Scientist: The target is an SRPBCC family protein from Bacillaceae, possibly just one domain of it: MIAFTDQIVVSKSIEETFDYASNMENSPKILANVDEVTKMTDGPIGQHTKFKEVREIRGKKAEAIIEYISFSKNKSYSARSALQGLETIYHYEFSETEGGTRIDFSCEVNTKGLKMRIIRPFFIKILKQEDSQHLTKLKDALEANS

The starting minibinder is: PSEEVRRLARELADIIAKDKSEKDADDWVKKVIDMSISDRAATFALAAELLGGDEDLVAFVNFLKLYN

Folding the sequences together gives this model.
Amino acid sequence: MIAFTDQIVVSKSIEETFDYASNMENSPKILANVDEVTKMTDGPIGQHTKFKEVREIRGKKAEAIIEYISFSKNKSYSARSALQGLETIYHYEFSETEGGTRIDFSCEVNTKGLKMRIIRPFFIKILKQEDSQHLTKLKDALEANS
Amino acid sequence: PSEEVRRLARELADIIAKDKSEKDADDWVKKVIDMSISDRAATFALAAELLGGDEDLVAFVNFLKLYN
Repeated sequence: MIAFTDQIVVSKSIEETFDYASNMENSPKILANVDEVTKMTDGPIGQHTKFKEVREIRGKKAEAIIEYISFSKNKSYSARSALQGLETIYHYEFSETEGGTRIDFSCEVNTKGLKMRIIRPFFIKILKQEDSQHLTKLKDALEANS
Repeated sequence: PSEEVRRLARELADIIAKDKSEKDADDWVKKVIDMSISDRAATFALAAELLGGDEDLVAFVNFLKLYN
């Protein structure tokens, strides 16, 4: 199910915007609570690329493995993480606009079974609180590099 | 924990243990979703205990505690 969506326009070319956003190793520059992101797979960033993300939350480290499950250069990509029985997918779509590049984001959360159905709305509430500003922060980081 | 938190935790444990309906689950969620993060974490923690240390609930409680 789609948990939430967002959109923004960045005053940069589609190539600049896509390259910066899709390189998840840039996340520490974008999000204050991301300490470190490390590419785990060899080769260029694309489909099947995996990253280990380390966040610090109230002095504690939280790790996640994130995989790109679809990737179309200068068009779109989807980033998946999974906890047992709960799957989160971030979808990003890029298009050219008169003001630069438009980014359309959606968060998809999928579950199986009654227990995970119960957990899902509580998990989504936290995701919204943590990630509601991430496109604005991405825009700020990209445009500060001009 | 409050008497309300204990009651909600027992209700959740019962829903899971007896594999009740999606409606029962959704109705329970409506009661709890707007409580404080501390009360939500306490409710899930007590339910996990009542279910003998349910692994998924324990993992979710640990996740919630990062934000409490």

Colleague: Every structure here is a computed model of binder and target, and every binding outcome is a prediction, not a measurement.

Scientist: The first variant makes I15T and E22Q in the binder. I15 grazes target L114 and I118, while E22 forms a salt bridge with target R117. What happens?

Colleague: It ranks about level, so the starting design remains the incumbent. T15 stays peripheral, and Q22 lies against R117 without the salt bridge, suggesting that this charge pair is dispensable.

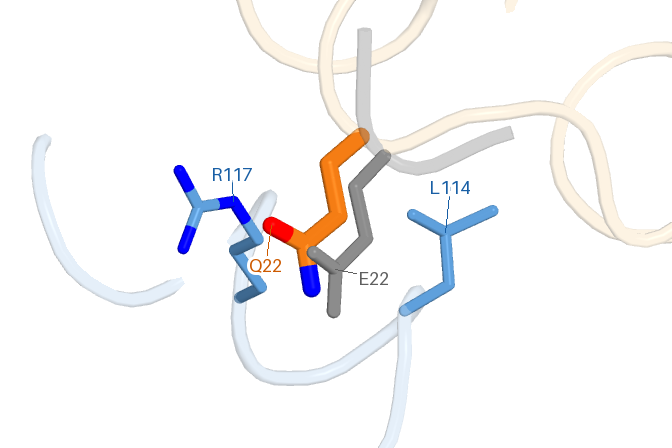
E22Q beside target L114 and R117, with the old side chain gray, the new one orange and target residues blue. These views use one predicted model apiece and draw its polar contacts as dashes; the discussion ignores those that don't recur across predictions.

Scientist: What about F44I with L66F? F44, in the binder's third helix, touches target I118 and F122; L66, in its fourth, touches target I57 and K60.

Colleague: That pair scores far below the incumbent and is dropped. I44 loses steady contact with the target. F66 keeps K60 and gains a backbone hydrogen bond to target R58, but leaves I57. Lost hydrophobic packing at either site could be responsible.

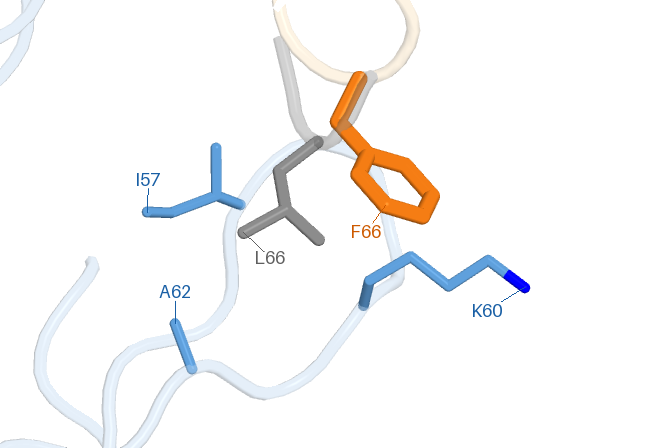
L66F with target I57, K60 and A62.

Scientist: Take I37N and F60V. I37 only brushes target I126, whereas the binder's F60 sits against target I119, F122 and F123.

Colleague: Together they are predicted to impair binding. N37 skims target K125, and V60 retains only I119. Valine probably falls short of the target's aromatic rings, though N37 may contribute.

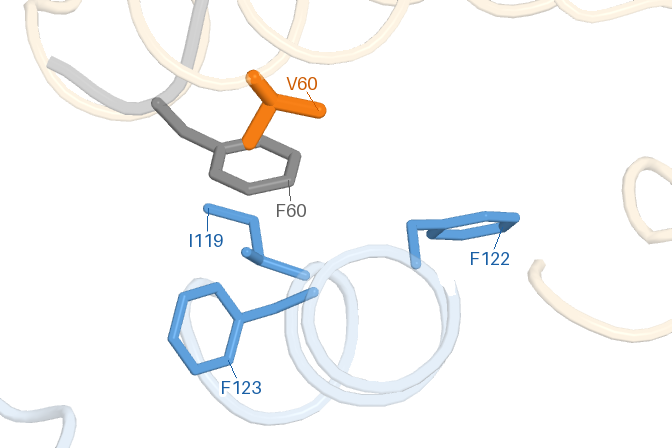
F60V with target I119, F122 and F123.

Scientist: And A25G with D27E, in the binder's second helix? A25 touches target L114 and I118; D27 has no consistent partner on the target.

Colleague: This variant ranks higher and becomes the incumbent, so both mutations carry forward. G25 hardly reaches I118, binder F44 also loses I118, and E27 stays off the target. The contacts don't explain the gain.

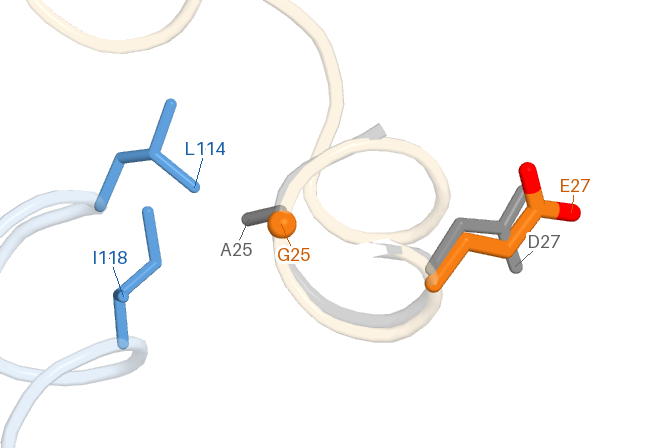
A25G and D27E with target L114 and I118.

Scientist: Suppose E22F replaces the salt bridge to target R117, and F60L replaces the ring against target I119, F122 and F123.

Colleague: The combination is predicted to be harmful. F22 spreads over target G113, L114 and R117, but L60 holds only I119. Since E22's charge looked dispensable earlier, I suspect the lost aromatic packing.

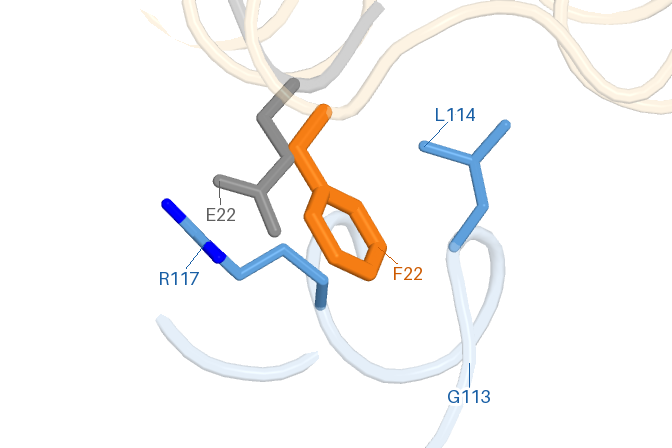
E22F with target G113, L114 and R117.

Scientist: How about D19L with F60I? D19 is a binder loop residue just reaching target L114, and F60 has the same hydrophobic partners as before.

Colleague: It ranks lower. L19 remains marginal, and I60 keeps I119 alone. Valine, leucine and isoleucine all lose target F122 and F123, which argues for phenylalanine here, although each came with another mutation.

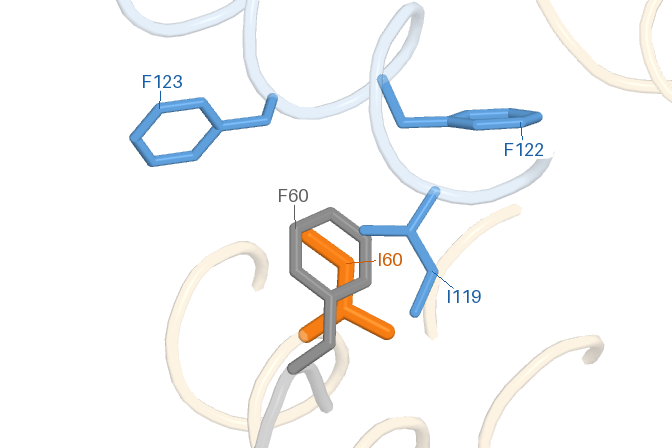
F60I with target I119, F122 and F123.

Scientist: Now K20L and L57E. K20, in a loop, brushes target L114. The binder's L57, in the fourth helix, rests against target K115 and I119.

Colleague: These are predicted to impair binding severely. L20 still only brushes L114, while E57 makes no lasting target contact, and binder D34 loses its salt bridge to target K125. A carboxylate is probably a poor neighbor for I119, even with a lysine nearby.

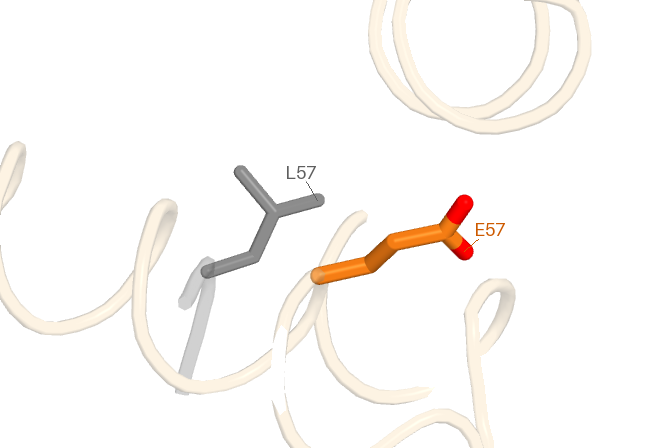
L57E, with the old binder laid onto the new pose and no target residue near enough to draw.

Scientist: What do D54G and F63W do? D54, in a loop, forms a salt bridge with target K115; F63, in the fourth helix, meets target F123 and I126.

Colleague: They score below the incumbent. G54 lets go of the target. W63 keeps its partners, but binder F60 loses target F122. The missing charge pair could matter, as could crowding by the larger ring.

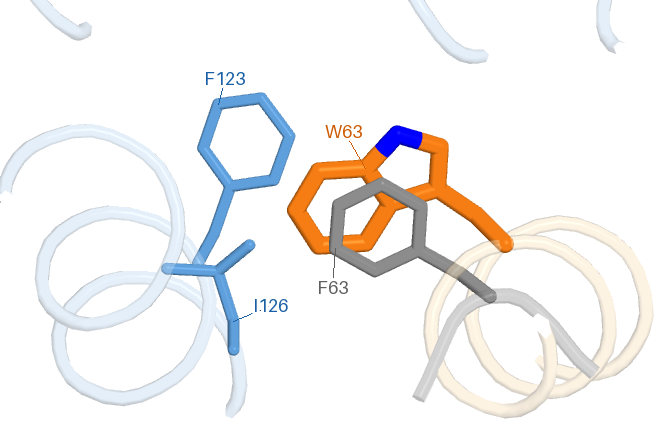
F63W with target F123 and I126.

Scientist: Consider I33V and F63L. I33, in a loop, touches target P121, F122 and K125, with a backbone hydrogen bond to K125. F63 again starts against target F123 and I126.

Colleague: The variant ranks lower. L63 keeps those partners, but V33 only grazes F122 and K125, and binder D34 and R40 lose their contacts with K125. Isoleucine's extra carbon may help seat this loop.

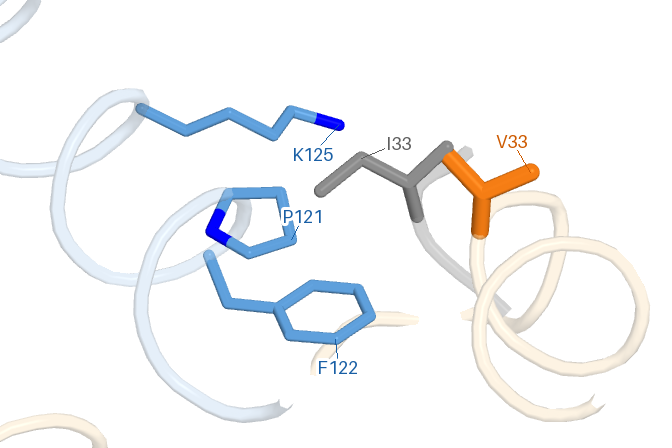
I33V with target P121, F122 and K125.

Scientist: And I15Y with V32I? In the incumbent, I15 in the first helix leans on target L114, and V32 in the second meets target F122.

Colleague: That scores far lower, and the model cannot place the binder with confidence. Both mutations add bulk, so crowding is conceivable, but there are no reliable contacts to judge by.

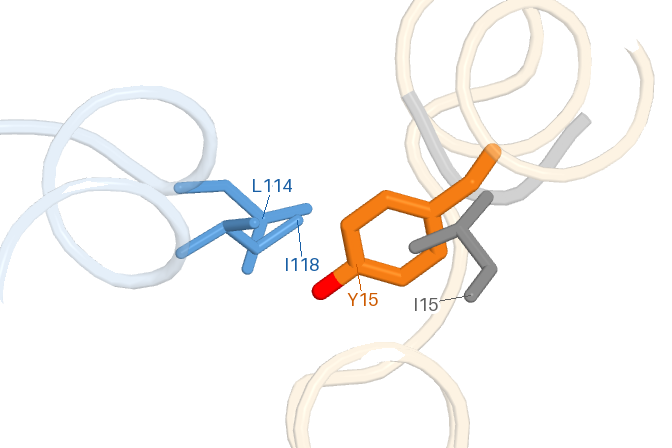
I15Y with target L114 and I118.

Scientist: What about E22W and D56W? E22 pairs with target R117. D56, in the fourth helix, touches target M116 and forms a salt bridge with K115.

Colleague: They are predicted to be very harmful. W22 covers target G113, L114 and R117, and W56 reaches Q84, K115, M116 and I119. Yet both salt bridges vanish, along with binder D34's bridge to target K125. Broader contact apparently cannot offset the lost charge pairing or added bulk.

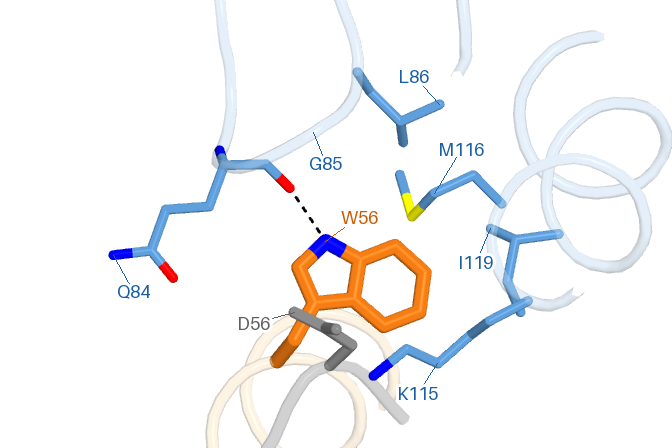
D56W with target Q84, G85, L86, K115, M116 and I119.

Scientist: Next comes L57N with Y67R. Binder L57 touches target K115 and I119; Y67, late in the fourth helix, spans target I57, I126 and E130.

Colleague: It ranks far lower, with no trustworthy arrangement of the complex. Arginine might seem suited to E130, but both mutations put strongly polar groups beside target isoleucines. That is a plausible cause, consistent with L57E.

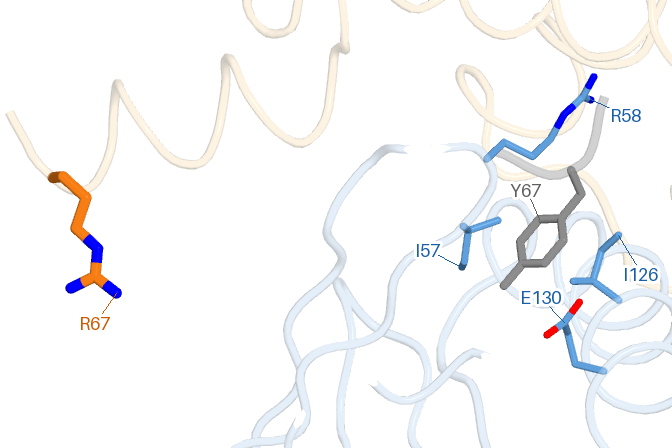
Y67R laid onto the earlier design's pose, with target I57, R58, I126 and E130.

Scientist: Take V29A with I33V. V29, in the second helix, contacts target I118, P121 and F122; I33 lies against P121, F122 and K125.

Colleague: The pair is predicted to impair binding. A29 retains only F122, and V33 only the backbone hydrogen bond to K125. Binder D34's salt bridge disappears, as in the other I33V variant. Smaller side chains seem to underfill this patch.

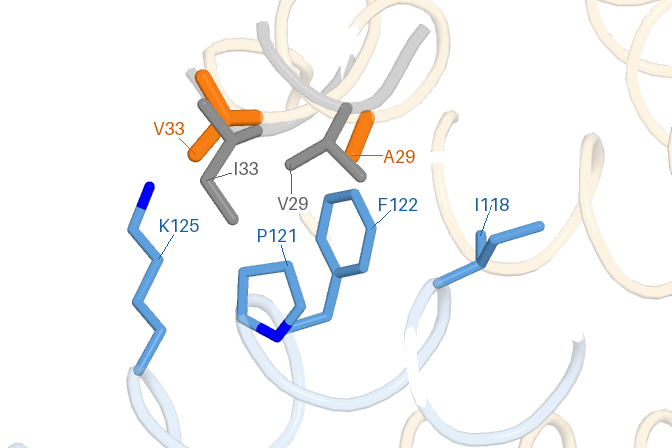
V29A and I33V with target I118, P121, F122 and K125.

Scientist: How do R40I and Y67L fare? R40, in the third helix, touches target F122 and K125, close to the lysine's like charge. Y67 spans target I57, I126 and E130.

Colleague: They score below the incumbent. I40 keeps F122, but binder D34's bridge to K125 goes. L67 keeps I126 and E130 and gains a backbone hydrogen bond to target R58, yet loses I57. Any relief from charge repulsion appears to be outweighed.

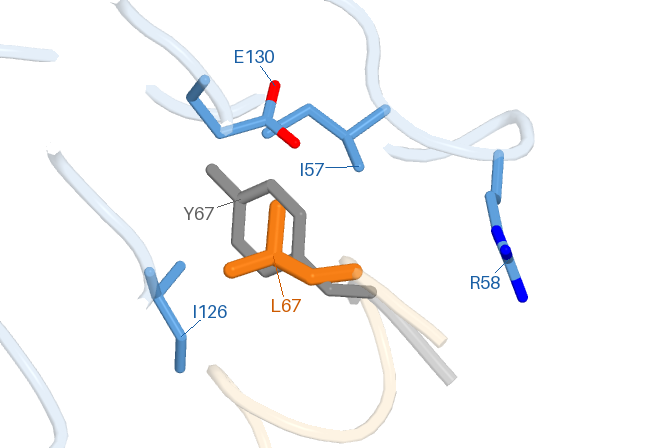
Y67L with target I57, R58, I126 and E130.

Scientist: And A59K with L64Y, both in the fourth helix? A59 skims target Q84, and L64 touches target I126.

Colleague: This one ranks lower. K59 only grazes target L83, and Y64 stays on I126. Elsewhere, binder W28 loses target F122, and binder I33 loses P121 and its hydrogen bond to K125. Tyrosine's bulk may disturb that packing, though lysine could share the blame.

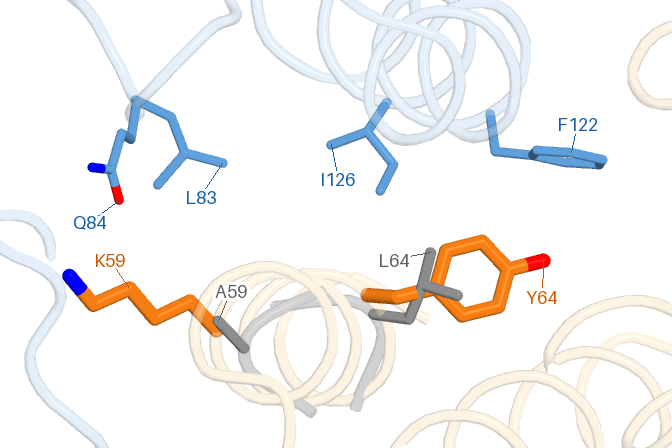
L64Y and A59K with target L83, Q84, F122 and I126.

Scientist: What about A59M with N68Q? A59 skims target Q84, and in the incumbent the terminal N68 just reaches target R58.

Colleague: They are predicted to improve binding, and both join the incumbent. M59 settles against target L83 and Q84, while Q68 makes a backbone hydrogen bond to R58. Binder E55 and D56 also gain hydrogen bonds to Q84. Uncharged methionine plausibly suits L83 better than lysine does, but neither mutation is isolated.

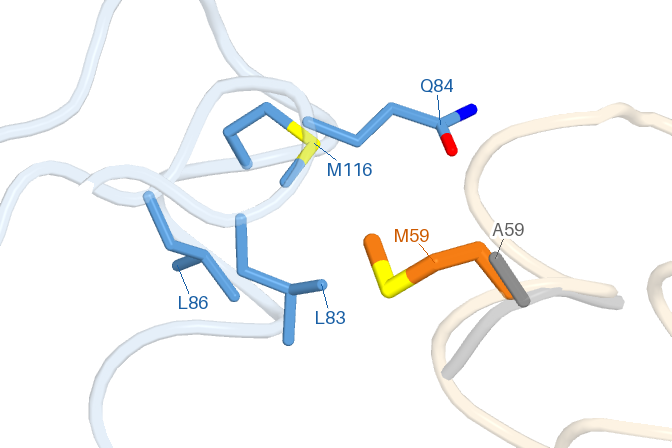
A59M with target L83, Q84, L86 and M116.

Scientist: Suppose we add L66I and Y67V. L66 contacts target I57 and K60; Y67 contacts target I57, I126 and E130.

Colleague: The result scores far below the new incumbent. I66 keeps only I57, V67 only I126, and binder F63 loses target L83. These beta-branched residues probably lack the necessary reach, and they also favor helices less.

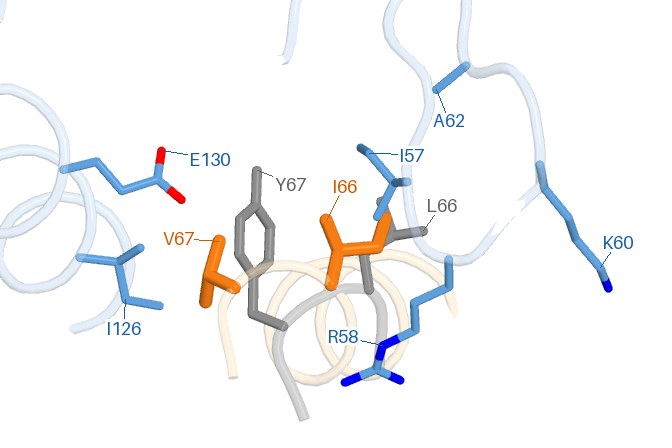
Y67V and L66I with target I57, R58, K60, A62, I126 and E130.

Scientist: What happens with I33Y and F44Y? I33 sits against target P121, F122 and K125, and F44 now touches just F122.

Colleague: The variant is predicted to be strongly harmful. Y44 gains packing and a hydrogen bond to the backbone of target I118. However, Y33 loses P121, binder W28 loses F122, and binder D34 and R40 lose K125. Larger side chains may disrupt a close fit that one new hydrogen bond cannot repay.

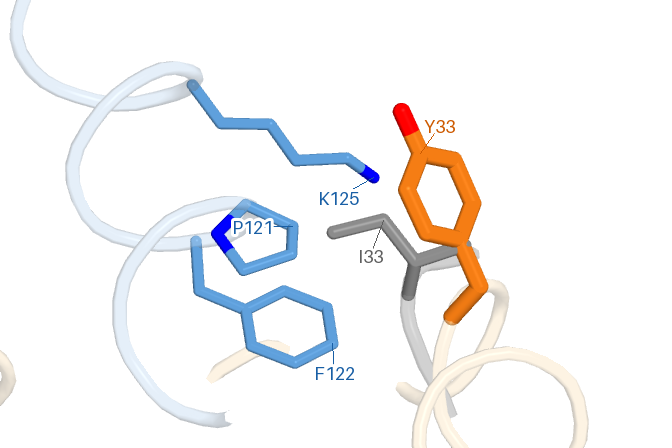
I33Y with target P121, F122 and K125.

Scientist: And V32I with Q68R? V32 touches target F122, and Q68 has its backbone hydrogen bond to target R58.

Colleague: It ranks far lower. Both contacts survive, but binder E55 and D56 lose their hydrogen bonds to target Q84. Both variants containing V32I fare badly, hinting at little spare room beside F122. Placing arginine near R58 could also be costly.

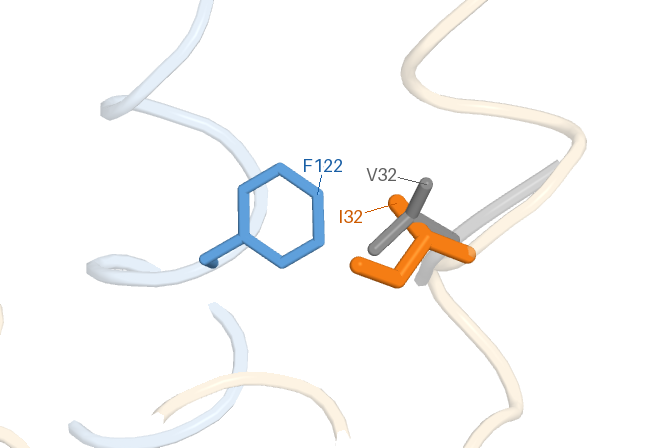
V32I with target F122.

Scientist: Which design comes out best overall?

Colleague: The one carrying A25G, D27E, A59M and N68Q. It ranks higher than the start, and its interface is predicted with confidence: PSEEVRRLARELADIIAKDKSEKDGDEWVKKVIDMSISDRAATFALAAELLGGDEDLVMFVNFLKLYQ

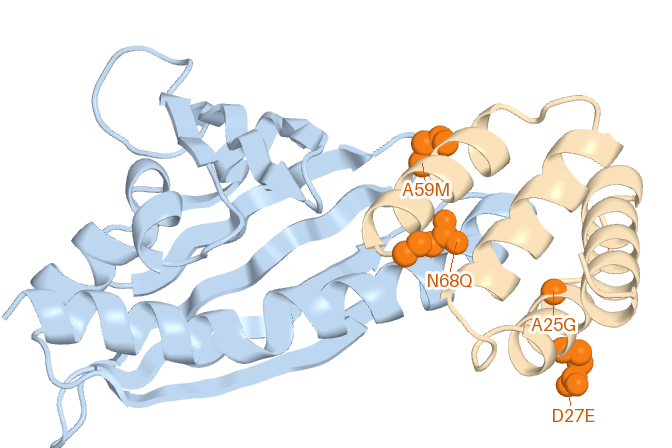
The final complex, with the target pale blue, the binder pale orange and side chains that differ from the start as orange spheres.

Scientist: So what does this target want from a binder?

Colleague: The predictions favor closely fitted hydrophobic side chains over the target's helical I118, I119, P121, F122, F123 and I126. That means valines at binder positions 29 and 32, isoleucine at 33, leucines at 57 and 64, and aromatic W28, F44, F60 and F63. Binder L66 and Y67 extend the interface to target I57, while M59 covers target L83 and Q84.

Around that core, they favor binder D54 and D56 by target K115, D34 by target K125, and a neutral polar residue at 68 by target R58. E22's charge seems optional.

They disfavor smaller aliphatic residues at binder 60 or 67, polar ones at 57, extra bulk at 32, and either shrinking or enlarging 33. Added contacts alone don't ensure better predicted binding. Since the mutations all come in pairs, each single-position preference remains an inference.